User: The target is the mRNA interferase HigB from Endozoicomonas.

Target sequence: MHIIAKKKFVEATQKHPRYADAIMETYQVLSKGSFTDTHVLQRIFKSLERFRYDKDAYIIDISGNHMRLIGIFYFKSQKVFIKHIVDHKEYDQIIKRCRKGGKL

Starting antibody Fv, with heavy (H:) and light (L:) chains each numbered sequentially: VH: EVQLQQSGPELVKPGASVKISCKASGYNFITSSMNWVKQSHGKNLEWIGLIAPVLDETRYNQKFKGKATLTVDKSSRTAYMELLSLTSEDSAVYYCARFLSEPNGKDVWGAGTTVTVSS VL: DIQMTQTTSSLSASLGDRVTISCRASQDISDDLHWYQQKPDGTVNLLIFYASNLYSGVPSRFSGSGSGTDYSLTISNLEQEDIATYFCQQMKSILFTFGGGTKLEIK

Model: Every structure and binding outcome here is computed rather than measured.

User: With H:p.Ser33Arg, H:p.Leu55Glu, H:p.Arg59His and H:p.Ser101Thr, is binding tightened or loosened?

Model: Greatly loosened, by the look of the prediction, with no reliable binding mode. In the starting design, H:Leu55 in CDR-H2 rests against the target's Lys6, Phe9, Val10, Met24 and Tyr27. Putting a charge on this largely hydrophobic helical patch is probably costly, though any of the edits could contribute.

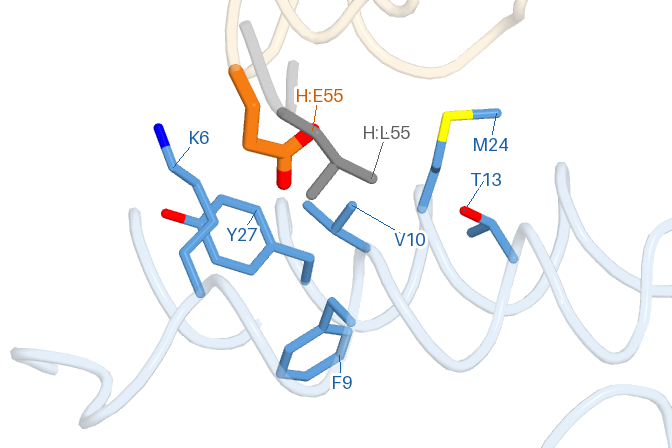
H:p.Leu55Glu overlaid on the earlier pose near Phe9, Val10, Met24 and Tyr27, with the old side chain gray, the new one orange and target residues blue. Only one of the repeated predictions is pictured each time, with dashes for its possible hydrogen bonds; the text counts only contacts that most of the models share.

User: I'm tempted to drop H:p.Ser101Arg with H:p.Asn104Ser. Would that mean missing a better binder?

Model: Yes, keep it; it is predicted to bind far better and becomes the running best. In CDR-H3, H:Ser101 hydrogen-bonds to the target backbone at Arg18, Ala20 and Asp21. Arginine bonds to the backbone of Pro17 instead and lies against Pro17, Arg18 and Asp21. Its reach and positive charge may suit this spot beside an aspartate. H:104 makes no lasting contact either way, but its share cannot be separated.

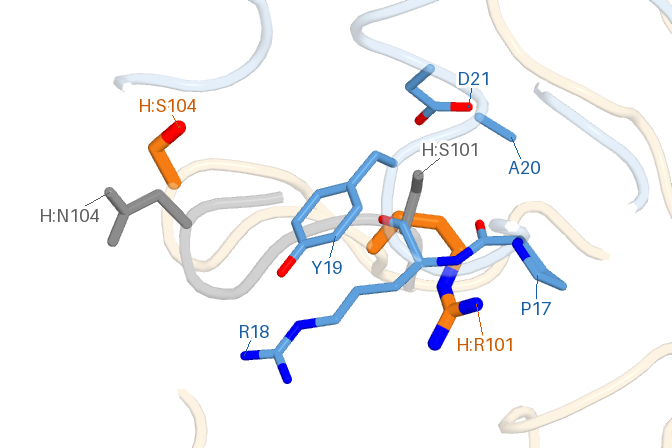
H:p.Ser101Arg and H:p.Asn104Ser, with target residues Pro17 to Asp21.

User: Will H:p.Ala52Tyr, H:p.Glu57Trp, H:p.Arg101Tyr and L:p.Phe96Ile let the binder engage more strongly?

Model: No, far less strongly in the model. The old residues touch the target at Met24, Val10 and the Pro17 loop, whereas no replacement keeps a steady contact. The binder shifts, and CDR-H2 loses its bonds to target Lys6. Three new aromatic side chains may be too bulky for the original fit.

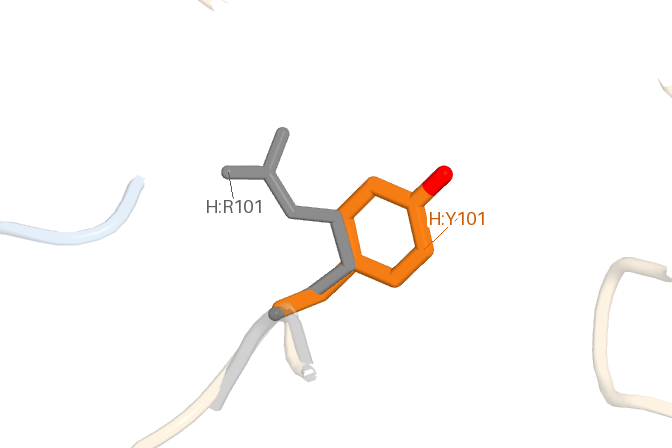
H:p.Arg101Tyr, with the old binder overlaid on the new pose and no target residue near enough to draw.

User: Determine whether H:p.Leu55Phe with H:p.Arg101Asn retains, exceeds or falls short of the running best's binding.

Model: It is predicted to fall far short, with no dependable pose. Phenylalanine keeps H:55 hydrophobic, while asparagine gives up the length and charge that H:Arg101 brings to the target's Pro17 and Asp21. That makes H:101 the likelier cause.

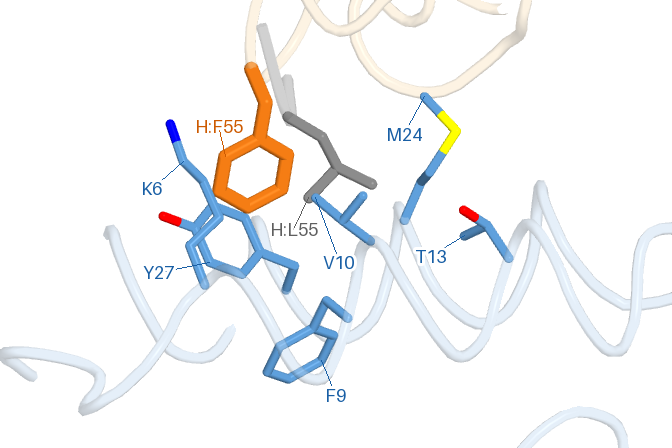
H:p.Leu55Phe overlaid on the earlier pose near target Phe9, Val10, Met24 and Tyr27.

User: Do H:p.Glu57Gly and L:p.Tyr50Arg improve complementarity at the interface?

Model: No, predicted binding worsens sharply, and no pose is trustworthy. Glycine removes the side chain touching target Val10. In CDR-L2, arginine replaces a ring lying against target Arg18, so like charges may repel.

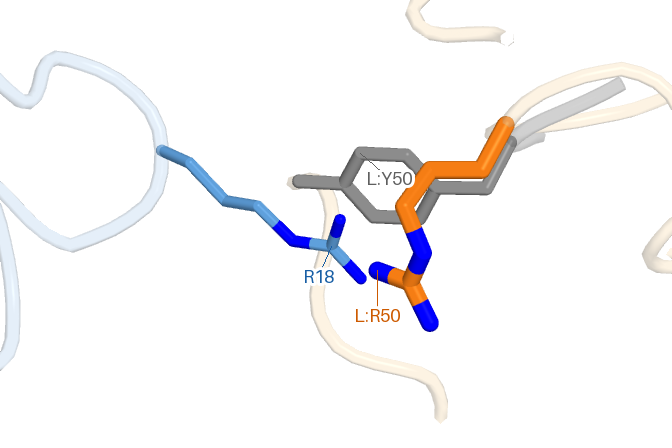
L:p.Tyr50Arg overlaid on the earlier pose beside target Arg18.

User: Do H:p.Ala52Phe and H:p.Arg98Asn tighten or loosen binding?

Model: They appear to loosen it greatly; the model cannot place the binder reliably. H:Ala52 sits against target Met24, where a ring may not fit, and asparagine cannot reproduce the salt bridge from H:Arg98 to target Asp21.

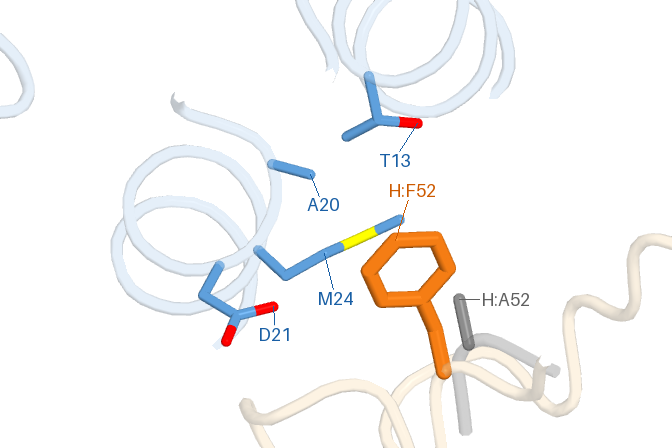
H:p.Ala52Phe near target Thr13, Ala20, Asp21 and Met24.

User: Would dropping H:p.Ser32Ile with L:p.Phe96Leu mean missing a better binder?

Model: No, drop it; computed binding declines steeply and the pose becomes uncertain. H:Ser32 in CDR-H1 only grazes target Asp21 and Met24, while L:Phe96 in CDR-L3 rests on Pro17. Isoleucine may crowd its loop, or leucine may cover the proline less well than a flat ring.

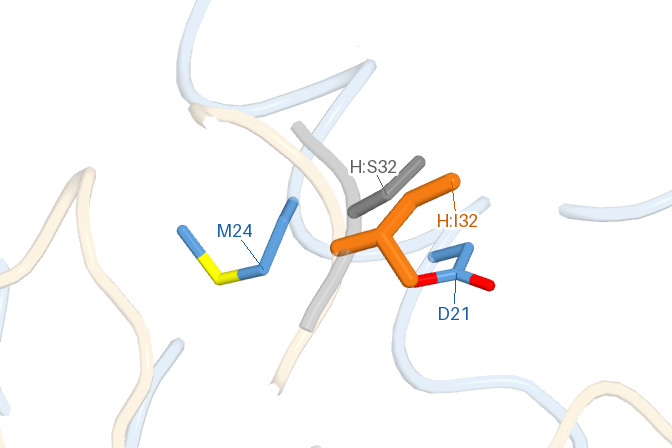
H:p.Ser32Ile near target Asp21 and Met24.

User: Will H:p.Ser33Thr and L:p.Tyr50Thr give stronger engagement?

Model: No, the prediction is much weaker. Yet H:Thr33 turns a glancing contact into a backbone hydrogen bond to target Asp21 and packing on Met24. L:Thr50 still touches Arg18, and L:Ile94 gains contact with Gln14. These contacts don't explain the decline, though a tyrosine ring may suit arginine's flat charged group better than threonine does.

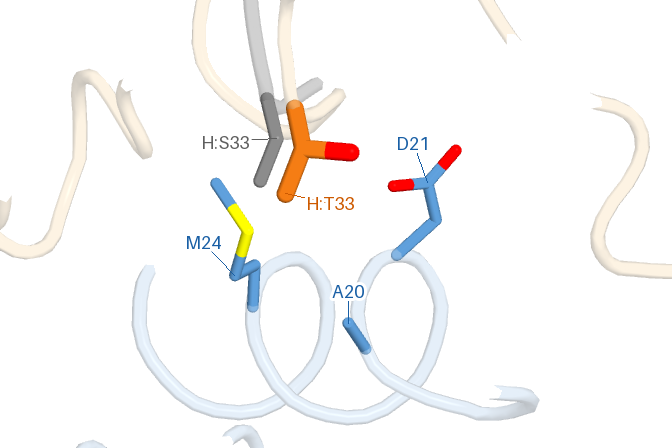
H:p.Ser33Thr near target Ala20, Asp21 and Met24.

User: Does a mutant with H:p.Thr31Trp, H:p.Ser32Met, H:p.Leu55Tyr and H:p.Arg59Glu retain, exceed or fall short of the running best's binding?

Model: It falls far short in the prediction, without a credible pose. H:Thr31 fits against the target helix at Met24, Glu25 and Gln28, and enlarging it along with H:32 and H:55 may overfill the interface. The charge also reverses at H:59, whose arginine hydrogen-bonds to target Gln14 in the running best.

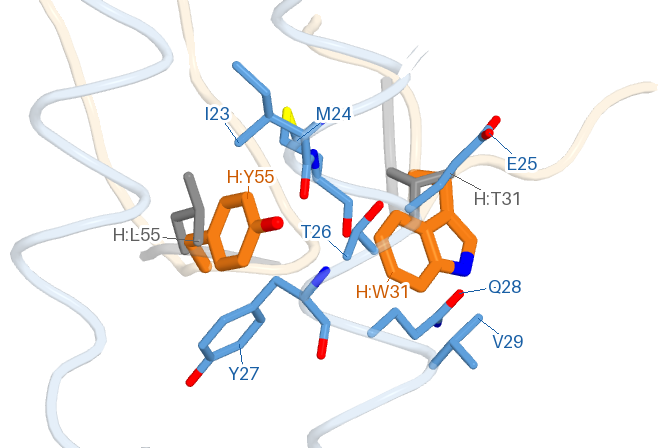
H:p.Leu55Tyr and H:p.Thr31Trp overlaid on the earlier pose along target Ile23 to Val29.

User: Is complementarity improved by H:p.Ile30Ser and H:p.Asp56Leu?

Model: No, modelled binding is much worse, and the binder's placement is unclear. H:Ile30 only brushes target Met24 and Gln28, while H:Asp56 forms a salt bridge with Lys6 that leucine cannot make. Changes in loop shape could matter as much as that bridge.

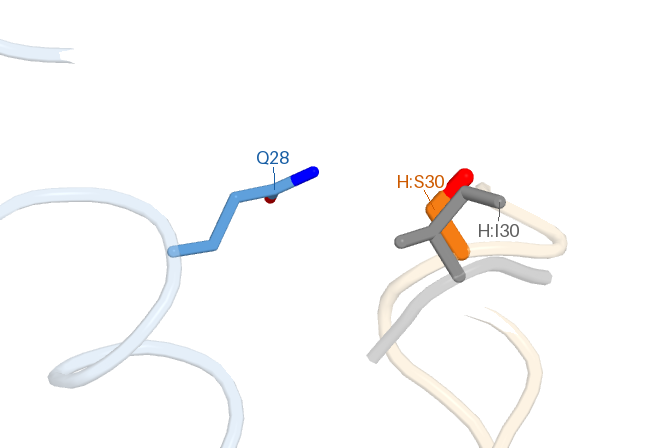
H:p.Ile30Ser overlaid on the earlier pose near target Gln28.

User: With H:p.Arg59His and H:p.Arg101Val, is binding tightened or loosened?

Model: Greatly loosened, the model suggests, and no pose stands out. Both arginines donate hydrogen bonds to the target, H:Arg59 to Gln14 and H:Arg101 to the Pro17 backbone. Histidine may be too short, and valine's side chain has no donor.

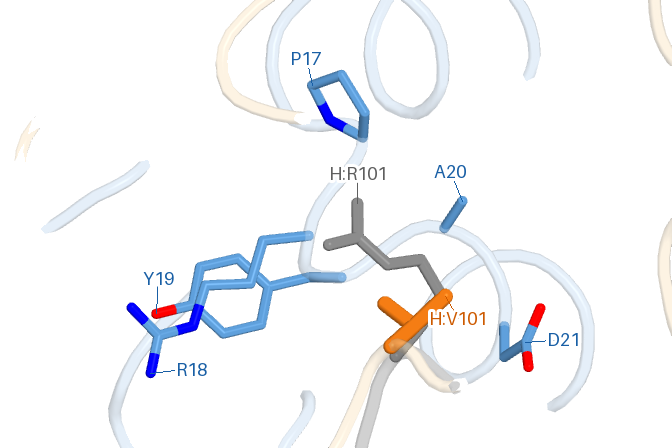
H:p.Arg101Val overlaid on the earlier pose beside target Pro17 to Asp21.

User: I'm tempted to drop H:p.Thr31Val with H:p.Glu102Pro. Would I miss a better binder?

Model: No, predicted binding drops heavily, leaving no convincing pose. Valine closely matches the shape of H:Thr31 against target Met24, Glu25 and Gln28. Proline is the likelier problem, since it removes the side chain that hydrogen-bonds to target Ser63 and constrains CDR-H3 right beside H:Arg101.

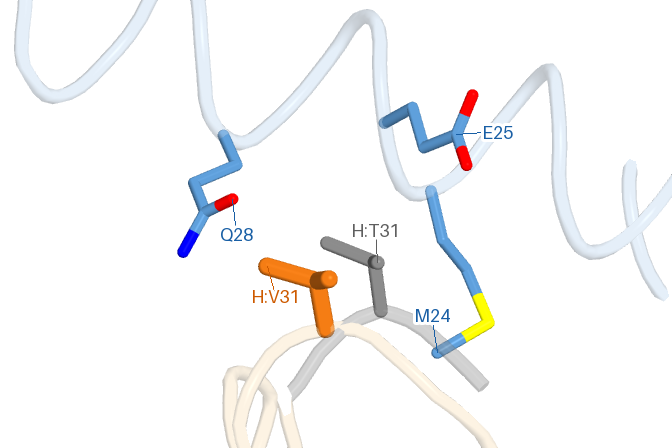
H:p.Thr31Val overlaid on the earlier pose near target Met24, Glu25 and Gln28.

User: Will H:p.Thr31Val, H:p.Leu55Phe, H:p.Pro103Asp and L:p.Met91Leu let the binder engage more strongly?

Model: Yes, more strongly by prediction, so this mutant becomes the running best. H:Phe55 keeps leucine's contacts, including the backbone hydrogen bond to target Lys6, and also reaches Thr13, perhaps filling the patch more fully. H:Val31 keeps threonine's partners, H:103 stays without steady contact, and L:91 still just skims Pro17. H:Glu102 gains packing on target Tyr19, while H:Asp56 loses its salt bridge, which thus seems dispensable here.

No single edit can take the credit. Still, H:Val31 and H:Phe55 are tolerated here, which points to their partner edits in the earlier losses.

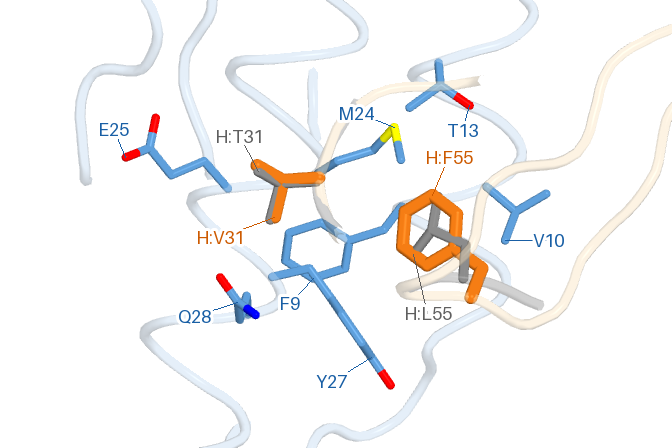
H:p.Leu55Phe and H:p.Thr31Val near target Phe9, Thr13, Met24, Tyr27 and Gln28.

User: Determine whether H:p.Phe55Tyr with H:p.Arg101Leu retains, exceeds or falls short of the running best's binding.

Model: It is expected to fall far short, and its pose is unreliable. Tyrosine brings a hydroxyl to the target's hydrophobic patch around Phe9 and Met24, while leucine lacks arginine's charge and its side-chain bond to the Pro17 backbone. Either could be responsible.

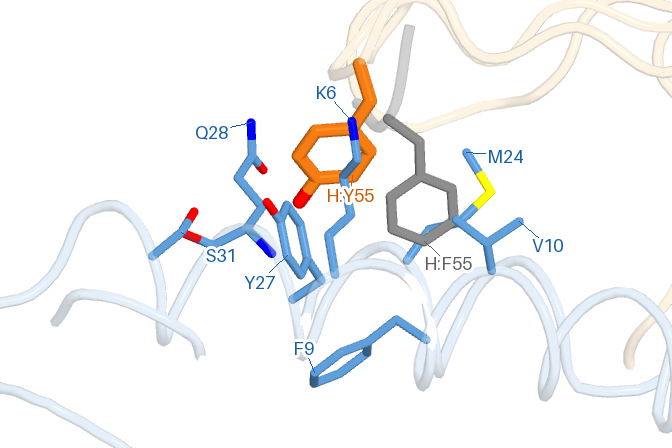
H:p.Phe55Tyr overlaid on the earlier pose near target Lys6, Phe9, Met24 and Tyr27.

User: Do H:p.Pro53Ile and H:p.Glu57Phe improve complementarity?

Model: Yes, predicted binding improves, and both carry into the new running best. H:Glu57 touches target Val10, whereas phenylalanine covers both Val10 and Gln14, plausibly a better match for that helix face. H:53 loses its faint contact with Met24, so any benefit there is probably indirect. Contact with target Pro17 is gained by L:Ile94, while H:Arg101 stops packing on it but keeps its hydrogen bond.

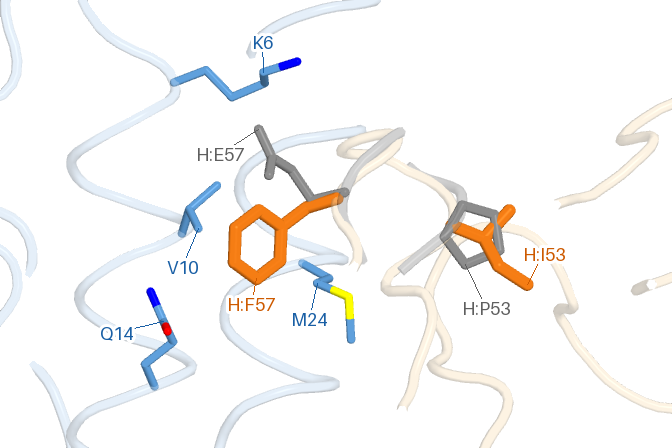
H:p.Glu57Phe and H:p.Pro53Ile near target Lys6, Val10, Gln14 and Met24.

User: With H:p.Phe57Tyr, H:p.Glu102Pro, H:p.Asp107Asn and L:p.Lys92Tyr, is binding tightened or loosened?

Model: Loosened, going by the prediction. H:Tyr57 keeps the ring's contacts and adds a hydrogen bond to target Gln14, and L:Asp32 gains a salt bridge with Arg18. However, H:Pro102 trades glutamate's contacts with target Tyr19 and Ser63 for packing on Arg18, which may outweigh those gains. H:107 remains without steady contact, and L:92 still only grazes Pro17.

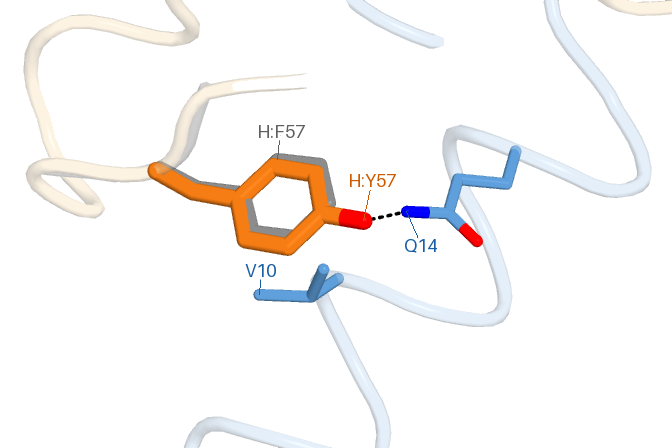
H:p.Phe57Tyr beside target Val10 and Gln14.

User: If I drop H:p.Ile30Asp with H:p.Phe55Pro, do I miss a better binder?

Model: No, drop it; computed binding is far worse. H:30 only brushes target Gln28 either way. H:Pro55 no longer reaches Phe9 or Thr13 and, lacking a backbone NH, may be unable to support the hydrogen bond to Lys6, which disappears. H:Val31 loses Met24 and Glu25, and H:Val54 loses Met24. H:Ala52 gains Met24, and salt bridges form to target Lys6 and Arg18, but these apparently do not compensate.

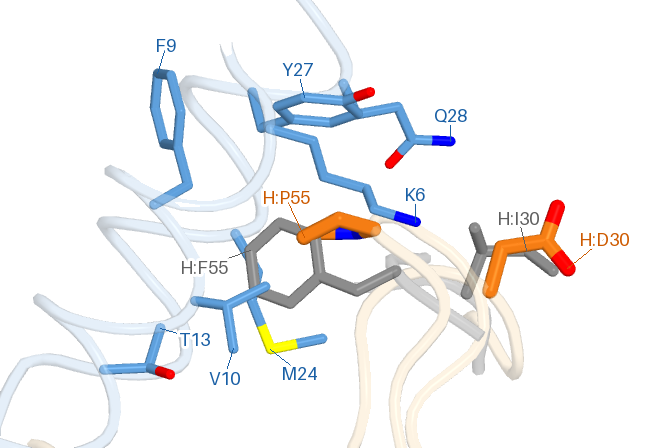
H:p.Phe55Pro and H:p.Ile30Asp near target Lys6, Phe9, Thr13, Met24 and Gln28.

User: Which design is best overall?

Model: The mutant that adds H:p.Pro53Ile and H:p.Glu57Phe. It also carries H:p.Thr31Val, H:p.Leu55Phe, H:p.Ser101Arg, H:p.Pro103Asp, H:p.Asn104Ser and L:p.Met91Leu. It is predicted to bind far better than the starting design, with a confidently modelled interface.

Final sequence: VH: EVQLQQSGPELVKPGASVKISCKASGYNFIVSSMNWVKQSHGKNLEWIGLIAIVFDFTRYNQKFKGKATLTVDKSSRTAYMELLSLTSEDSAVYYCARFLREDSGKDVWGAGTTVTVSS VL: DIQMTQTTSSLSASLGDRVTISCRASQDISDDLHWYQQKPDGTVNLLIFYASNLYSGVPSRFSGSGSGTDYSLTISNLEQEDIATYFCQQLKSILFTFGGGTKLEIK

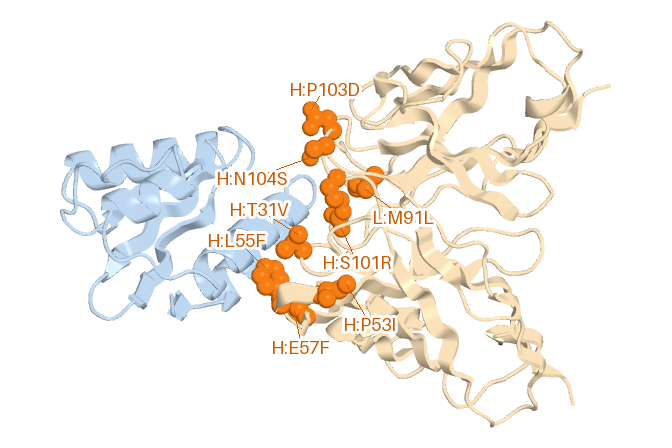
The final complex, with the target pale blue, the binder pale orange and side chains that differ from the start as orange spheres.

User: What does this target want from a binder?

Model: The predictions favor hydrophobic cover on its helices. H:Phe55 lies on the target's Phe9, Val10, Thr13, Met24 and Tyr27, with a backbone bond to Lys6. H:Phe57 covers Val10 and Gln14, and compact valines at H:31 and H:54 meet Met24 and Gln28.

Around that core, they favor long polar side chains: H:Arg101 for the Pro17 backbone and Asp21, H:Arg98 for the Asp21 salt bridge, H:Arg59 for Gln14, and H:Glu102 for Tyr19 and Ser63. L:Tyr50 supplies a ring against Arg18, and L:Ile94 packs on Gln14 and Pro17.

They disfavor replacing those arginines or L:Tyr50, shrinking L:Phe96, adding bulk at H:32 or H:52, and placing glutamate, tyrosine or proline at H:55 or proline at H:102. Every mutant combines edits, so each preference is an inference, and extra hydrogen bonds or salt bridges alone do not ensure better predicted binding.